Engineer: The target is a DinB-like domain-containing protein from Bacillaceae: MNQQKETVIENCHHTLEWIENLHNISEEKWRKPIAKGKWTVAEVVGHFIYWDQYFINRIPEIIDESTLTQVDIESVNQEASRESKTKSKEEIFERFHQVREELIQLLQSLDDDLWDQEFHTNNGQYTLYGDLKRLINHDQHHIKQLEHVIY

The starting nanobody, numbered sequentially, is: QVQLVESGGGLVQAGGSLTLSCVASGRLFRFLLNGWFRQAPGKEREFVAAISLIGGSTNYADSVKGRFTISRDDAKNTVYLQMNSLKPEETAVYYCAAVYSSDLLTPPSQYKYWGQGTQVTVSS

Analyst: All structures and binding effects here are computed predictions rather than measurements.

Engineer: Is the nanobody predicted to bind better with Phe31Leu, Tyr100Asn and Ser102Val?

Analyst: No, far worse. Originally, CDR1's Phe31 rests on target Gln105, Leu106 and Ser109. In CDR3, Tyr100 lies against target Asn57 and Pro60, while Ser102 hydrogen-bonds to target Gln53 and Arg95. The candidate has no reliable binding position, and no single swap can be blamed.

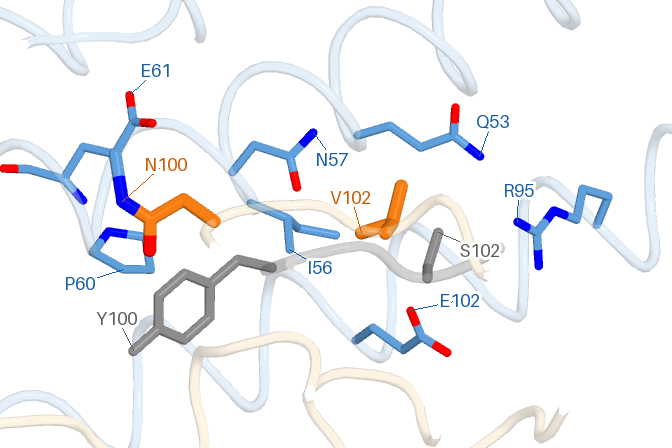
Tyr100Asn and Ser102Val near target Gln53, Asn57 and Arg95, with old side chains gray, new ones orange and target residues blue. Each close-up shows one of several predicted models, with close polar atoms joined by dashes; some don't hold up in repeat predictions, and the text doesn't count them.

Engineer: Summarise the predicted effect of Ser57Arg, Tyr100Gly and Tyr113Phe.

Analyst: Enhanced binding, so this becomes the parent, the design to build on. In CDR2, Ser57 had no lasting contact, whereas arginine reaches target Gln98 and forms a salt bridge with Glu102, despite the positive Arg95 nearby. Gly100 gives up tyrosine's packing but keeps the backbone hydrogen bond to target Asn57. Phe113 settles against target Asp64, where tyrosine only grazed Glu61 and Ser66. Any of the three could contribute.

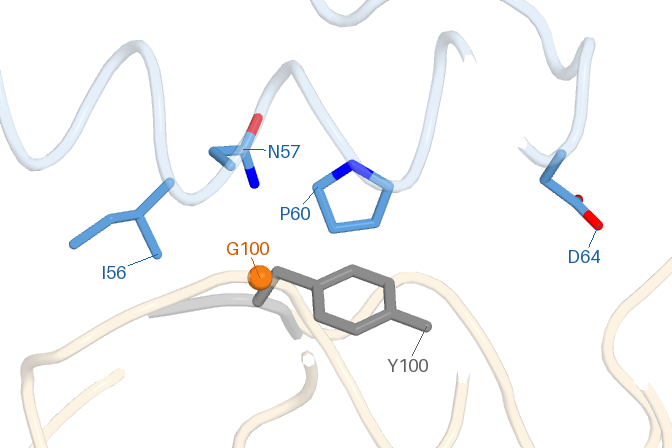
Tyr100Gly beside target Asn57 and Pro60.

Engineer: Does Ser102Val alone leave predicted binding better or worse than the parent's?

Analyst: Neither; it looks about equal, so serine stays. Valine trades hydrogen bonds with target Gln53 and Arg95 for packing against Gln53, Ile56 and Glu102. Nonpolar contact apparently offsets the lost bonds.

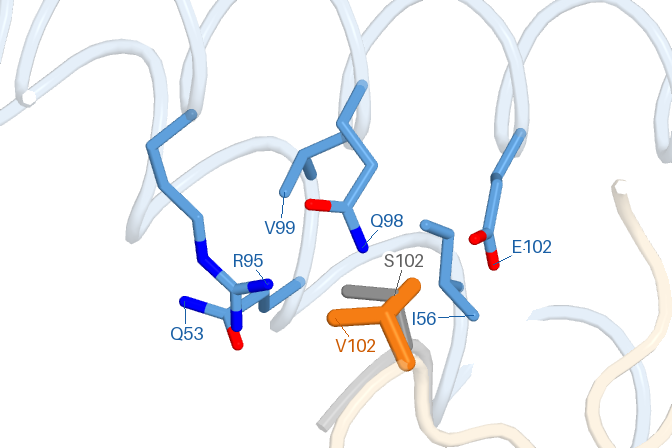
Ser102Val among target Gln53, Ile56, Arg95 and Glu102.

Engineer: Should Leu53Phe, Gly100Tyr and Ser102Phe improve binding?

Analyst: No, the prediction is far worse. In the parent, CDR2's Leu53 touches target Glu102, while Gly100 and Ser102 make hydrogen bonds. Three added rings may crowd the interface, but the candidate finds no dependable fit to show that.

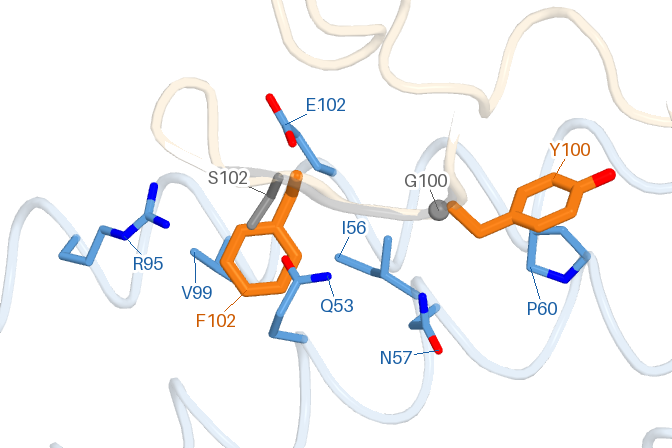
Ser102Phe and Gly100Tyr overlaid on the parent's pose, near target Gln53, Asn57 and Pro60.

Engineer: What is the expected consequence of Lys112Asn?

Analyst: Greatly reduced binding. CDR3's Lys112 packs against target Glu61, forms a salt bridge with it and hydrogen-bonds to the backbone of Thr67. Asparagine merely brushes that region, probably because it lacks both lysine's reach and its positive charge.

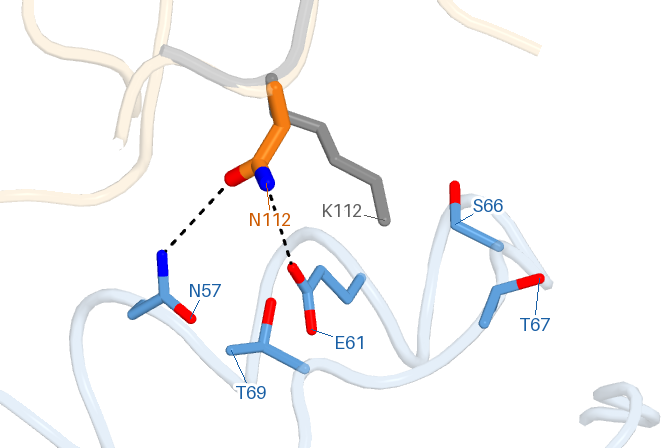
Lys112Asn near target Glu61 and Thr67.

Engineer: Better or worse with Arg27Asp, Phe31Met and Asp103Gln?

Analyst: Far worse in the prediction. The parent's CDR1 sets Arg27 against target Leu114 and Phe31 against Leu106, Ser109 and Leu110; CDR3's Asp103 hardly makes contact. Aspartate at 27 might be repelled by the target's acidic Asp64 and Glu65, but the placement is uncertain and the swap is not isolated.

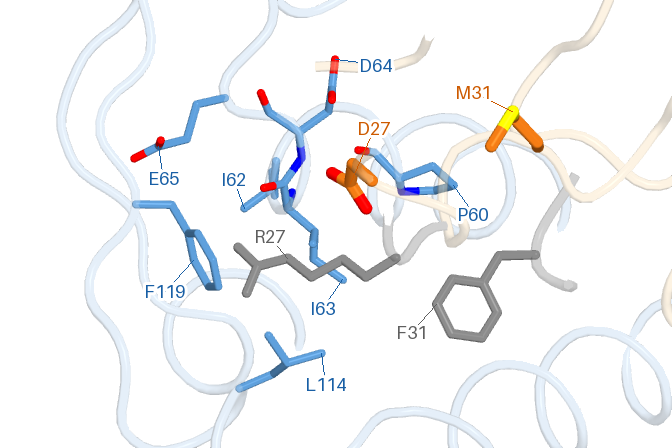
Arg27Asp and Phe31Met overlaid on the parent's pose, near target Ile63, Asp64 and Leu114.

Engineer: Is binding predicted to improve with Gly100Asn?

Analyst: No, it is far worse, with no convincing complex. Glycine bonds to target Asn57 through its backbone, so the parent may sit too close for a side chain, or rely on glycine's flexibility. The starting design accommodates tyrosine here, so any such constraint depends on context.

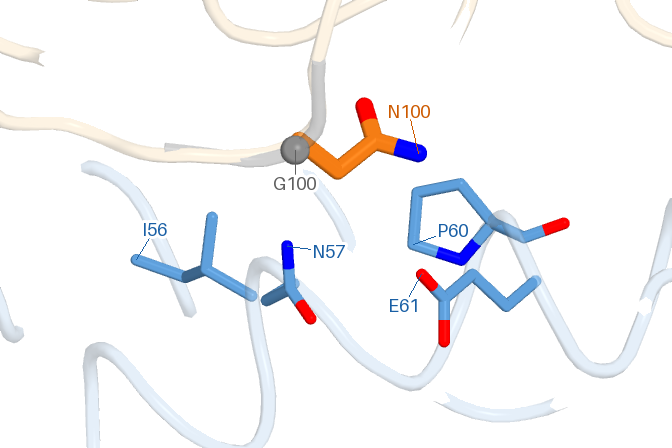
Gly100Asn overlaid on the parent's pose, beside target Asn57 and Pro60.

Engineer: Sum up the prediction for Leu28Ile, Gly100Tyr and Ser102Val.

Analyst: Sharply reduced binding, with no trustworthy arrangement. The parent's Leu28, in CDR1, lies against target Pro60, Ile63 and Asp64. Since Ser102Val alone is neutral, suspicion falls on disturbing that packing, replacing Gly100, or the combination.

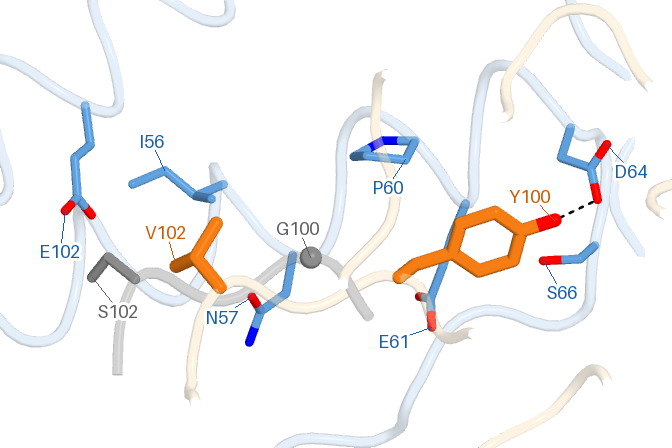
Ser102Val and Gly100Tyr near target Ile56, Asn57 and Pro60.

Engineer: How does Gly100Gln compare with the parent?

Analyst: Predicted binding is far worse, again without a settled position. A longer, more flexible amide does no better than asparagine, which suggests this parent needs glycine's small size or backbone freedom beside target Asn57.

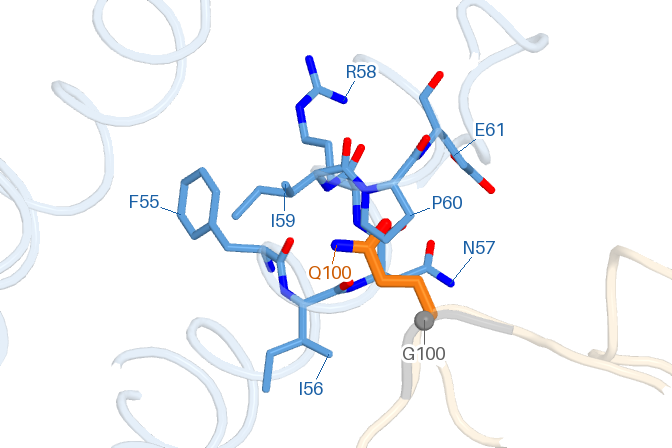
Gly100Gln overlaid on the parent's pose, near target Asn57 and Pro60.

Engineer: Is Leu53Phe alone expected to bind better?

Analyst: No, about the same, so leucine stays. Phenylalanine loses the packing against target Glu102 and gains nothing steady, so that contact seems dispensable. The earlier three-ring result therefore more likely involves nanobody position 100 or 102.

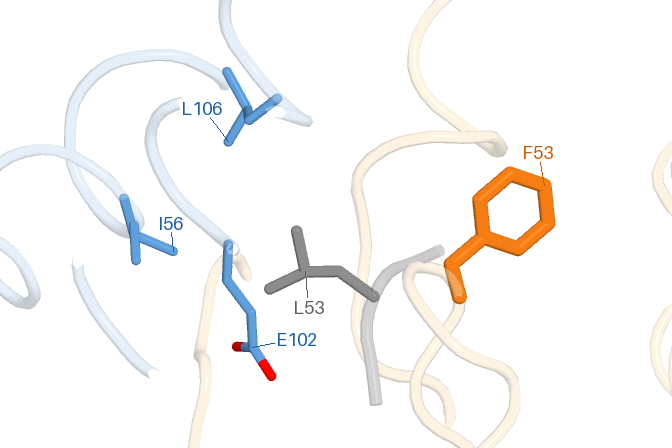
Leu53Phe near target Glu102 and Leu106.

Engineer: What is the computed effect of Leu53Arg, Arg57Gly and Lys112His?

Analyst: Much weaker binding, with no credible fit. Glycine cannot keep Arg57's salt bridge to target Glu102, and the shorter, mostly neutral histidine is a poor substitute for lysine at target Glu61. Losing both charge pairs is a plausible cause, though Arg53 could also contribute.

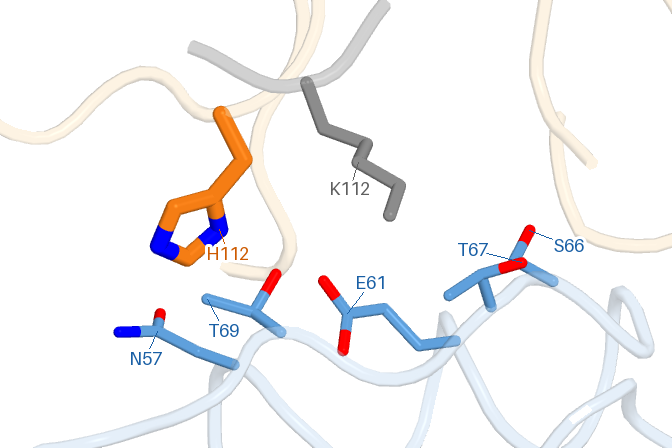
Lys112His near target Glu61 and Thr67.

Engineer: Tell me whether Phe31Leu alone helps or hurts predicted binding.

Analyst: It helps, and this is the new parent. Leucine keeps the packing against target Leu106 and Leu110 but loses Ser109, and nanobody Arg30 also loses its hydrogen bond to Ser109's backbone. The contacts don't explain the gain, though a smaller aliphatic side chain may nest better against the two leucines.

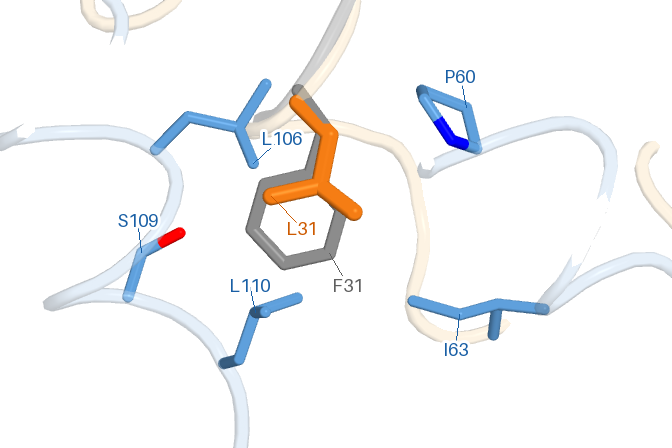
Phe31Leu beside target Leu106, Ser109 and Leu110.

Engineer: Do Leu32Ile, Leu53Phe and Asp103Leu improve the prediction?

Analyst: No, it is far worse, with no reliable docking. In this parent, CDR1's Leu32 touches target Pro60, Leu53 touches target Leu106, and Asp103 grazes target Arg95. Leu53Phe was harmless in the previous parent, so altered branching at 32 or lost charge at 103 may matter, but neither is isolated.

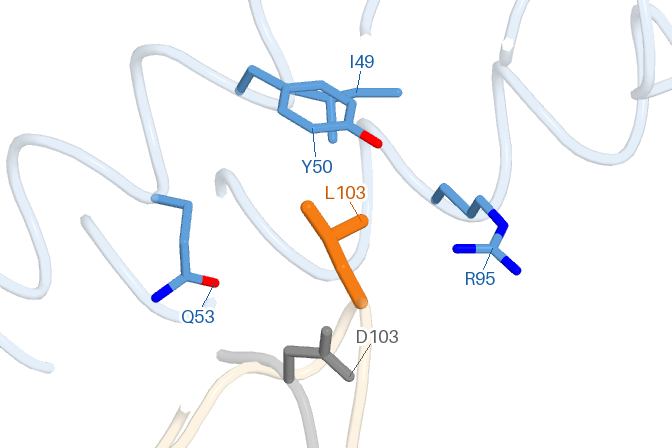
Asp103Leu near target Gln53 and Arg95.

Engineer: Summarise what Leu28Ile alone is predicted to do.

Analyst: It enhances binding and is carried forward. Isoleucine meets the same target residues, Pro60, Ile63 and Asp64. Meanwhile nanobody Val2 gains packing against Asp64 and Leu31 against Pro60, while Phe113 leaves Asp64. Moving the branch nearer the backbone may seat CDR1 more snugly. This also makes Gly100Tyr the likelier problem in their earlier combination.

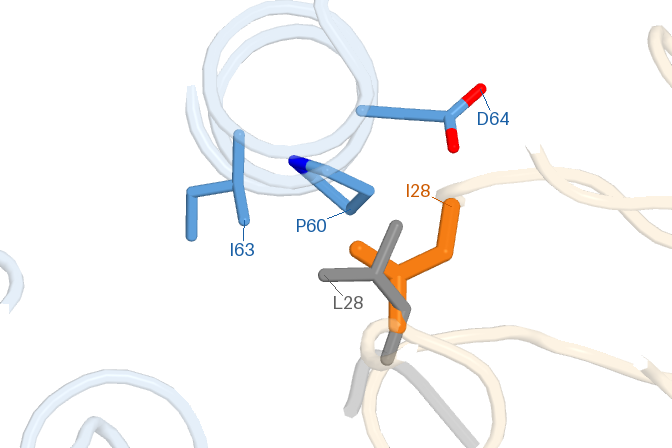
Leu28Ile against target Pro60, Ile63 and Asp64.

Engineer: Is the prediction better or worse with Val99Phe, Ser102Trp and Lys112Tyr?

Analyst: Far worse, with no well-defined complex. CDR3's Val99 only skims target Asn57, and Ser102 sits against target Val99, where tryptophan may be too bulky. Tyrosine also removes Lys112's salt bridge to target Glu61. Their separate effects are unresolved.

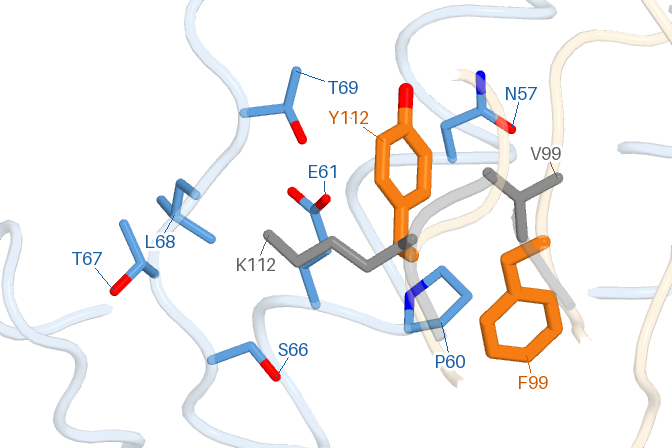
Lys112Tyr and Val99Phe near target Asn57, Glu61 and Thr67.

Engineer: Does Ser102Val improve predicted binding in this parent?

Analyst: No, about the same, so serine remains. Valine again gives up hydrogen bonds to target Gln53 and Arg95, keeping contact with Val99 and adding Ile56 and Glu102. The exchange appears even.

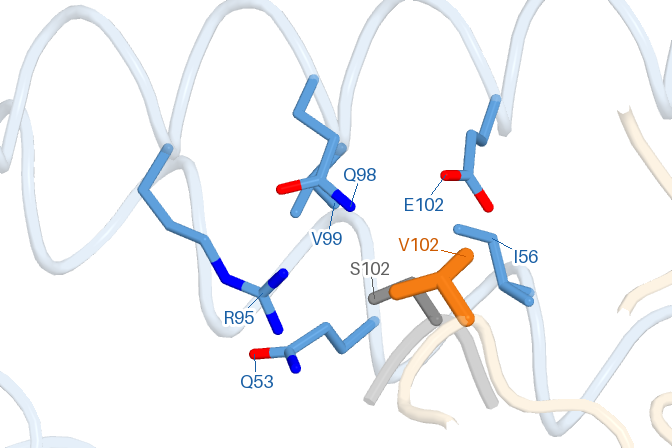
Ser102Val among target Gln53, Ile56, Val99 and Glu102.

Engineer: Which design is best overall?

Analyst: The one carrying Leu28Ile, Phe31Leu, Ser57Arg, Tyr100Gly and Tyr113Phe, predicted to bind far better than the start, with a confidently modelled interface: QVQLVESGGGLVQAGGSLTLSCVASGRIFRLLLNGWFRQAPGKEREFVAAISLIGGRTNYADSVKGRFTISRDDAKNTVYLQMNSLKPEETAVYYCAAVGSSDLLTPPSQYKFWGQGTQVTVSS

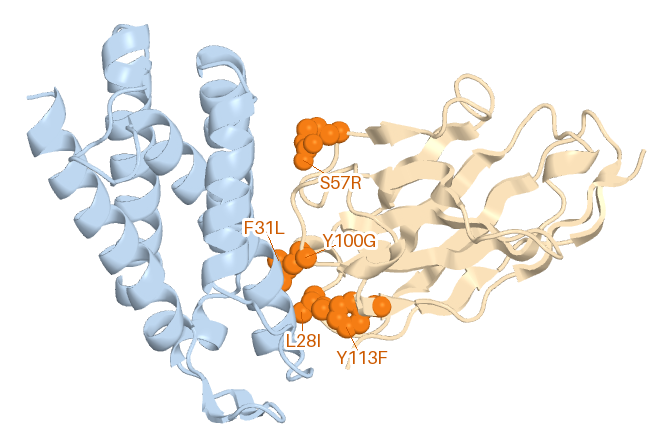
The whole final complex, with the target pale blue, the nanobody pale orange and changed side chains as orange spheres.

Engineer: What does this target want from a binder?

Analyst: The predictions favor medium-sized aliphatic side chains in CDR1, with Ile28, Leu31 and Leu32 covering the hydrophobic patch of target Pro60, Ile63, Leu106 and Leu110. Around it, they favor positive charges facing the target's acidic residues. Lys112 at target Glu61 has the strongest support, while Arg57 at Glu102 and Arg30 at Asp111 are never examined alone.

In this design, nanobody position 100 favors glycine, its backbone bonded to target Asn57. Position 102 accepts serine or valine, and 53 accepts leucine or, in an earlier parent, phenylalanine. The predictions argue against adding a side chain at 100 or removing the long positive one at 112. Large rings at 102 also look risky, though they appear only alongside other swaps.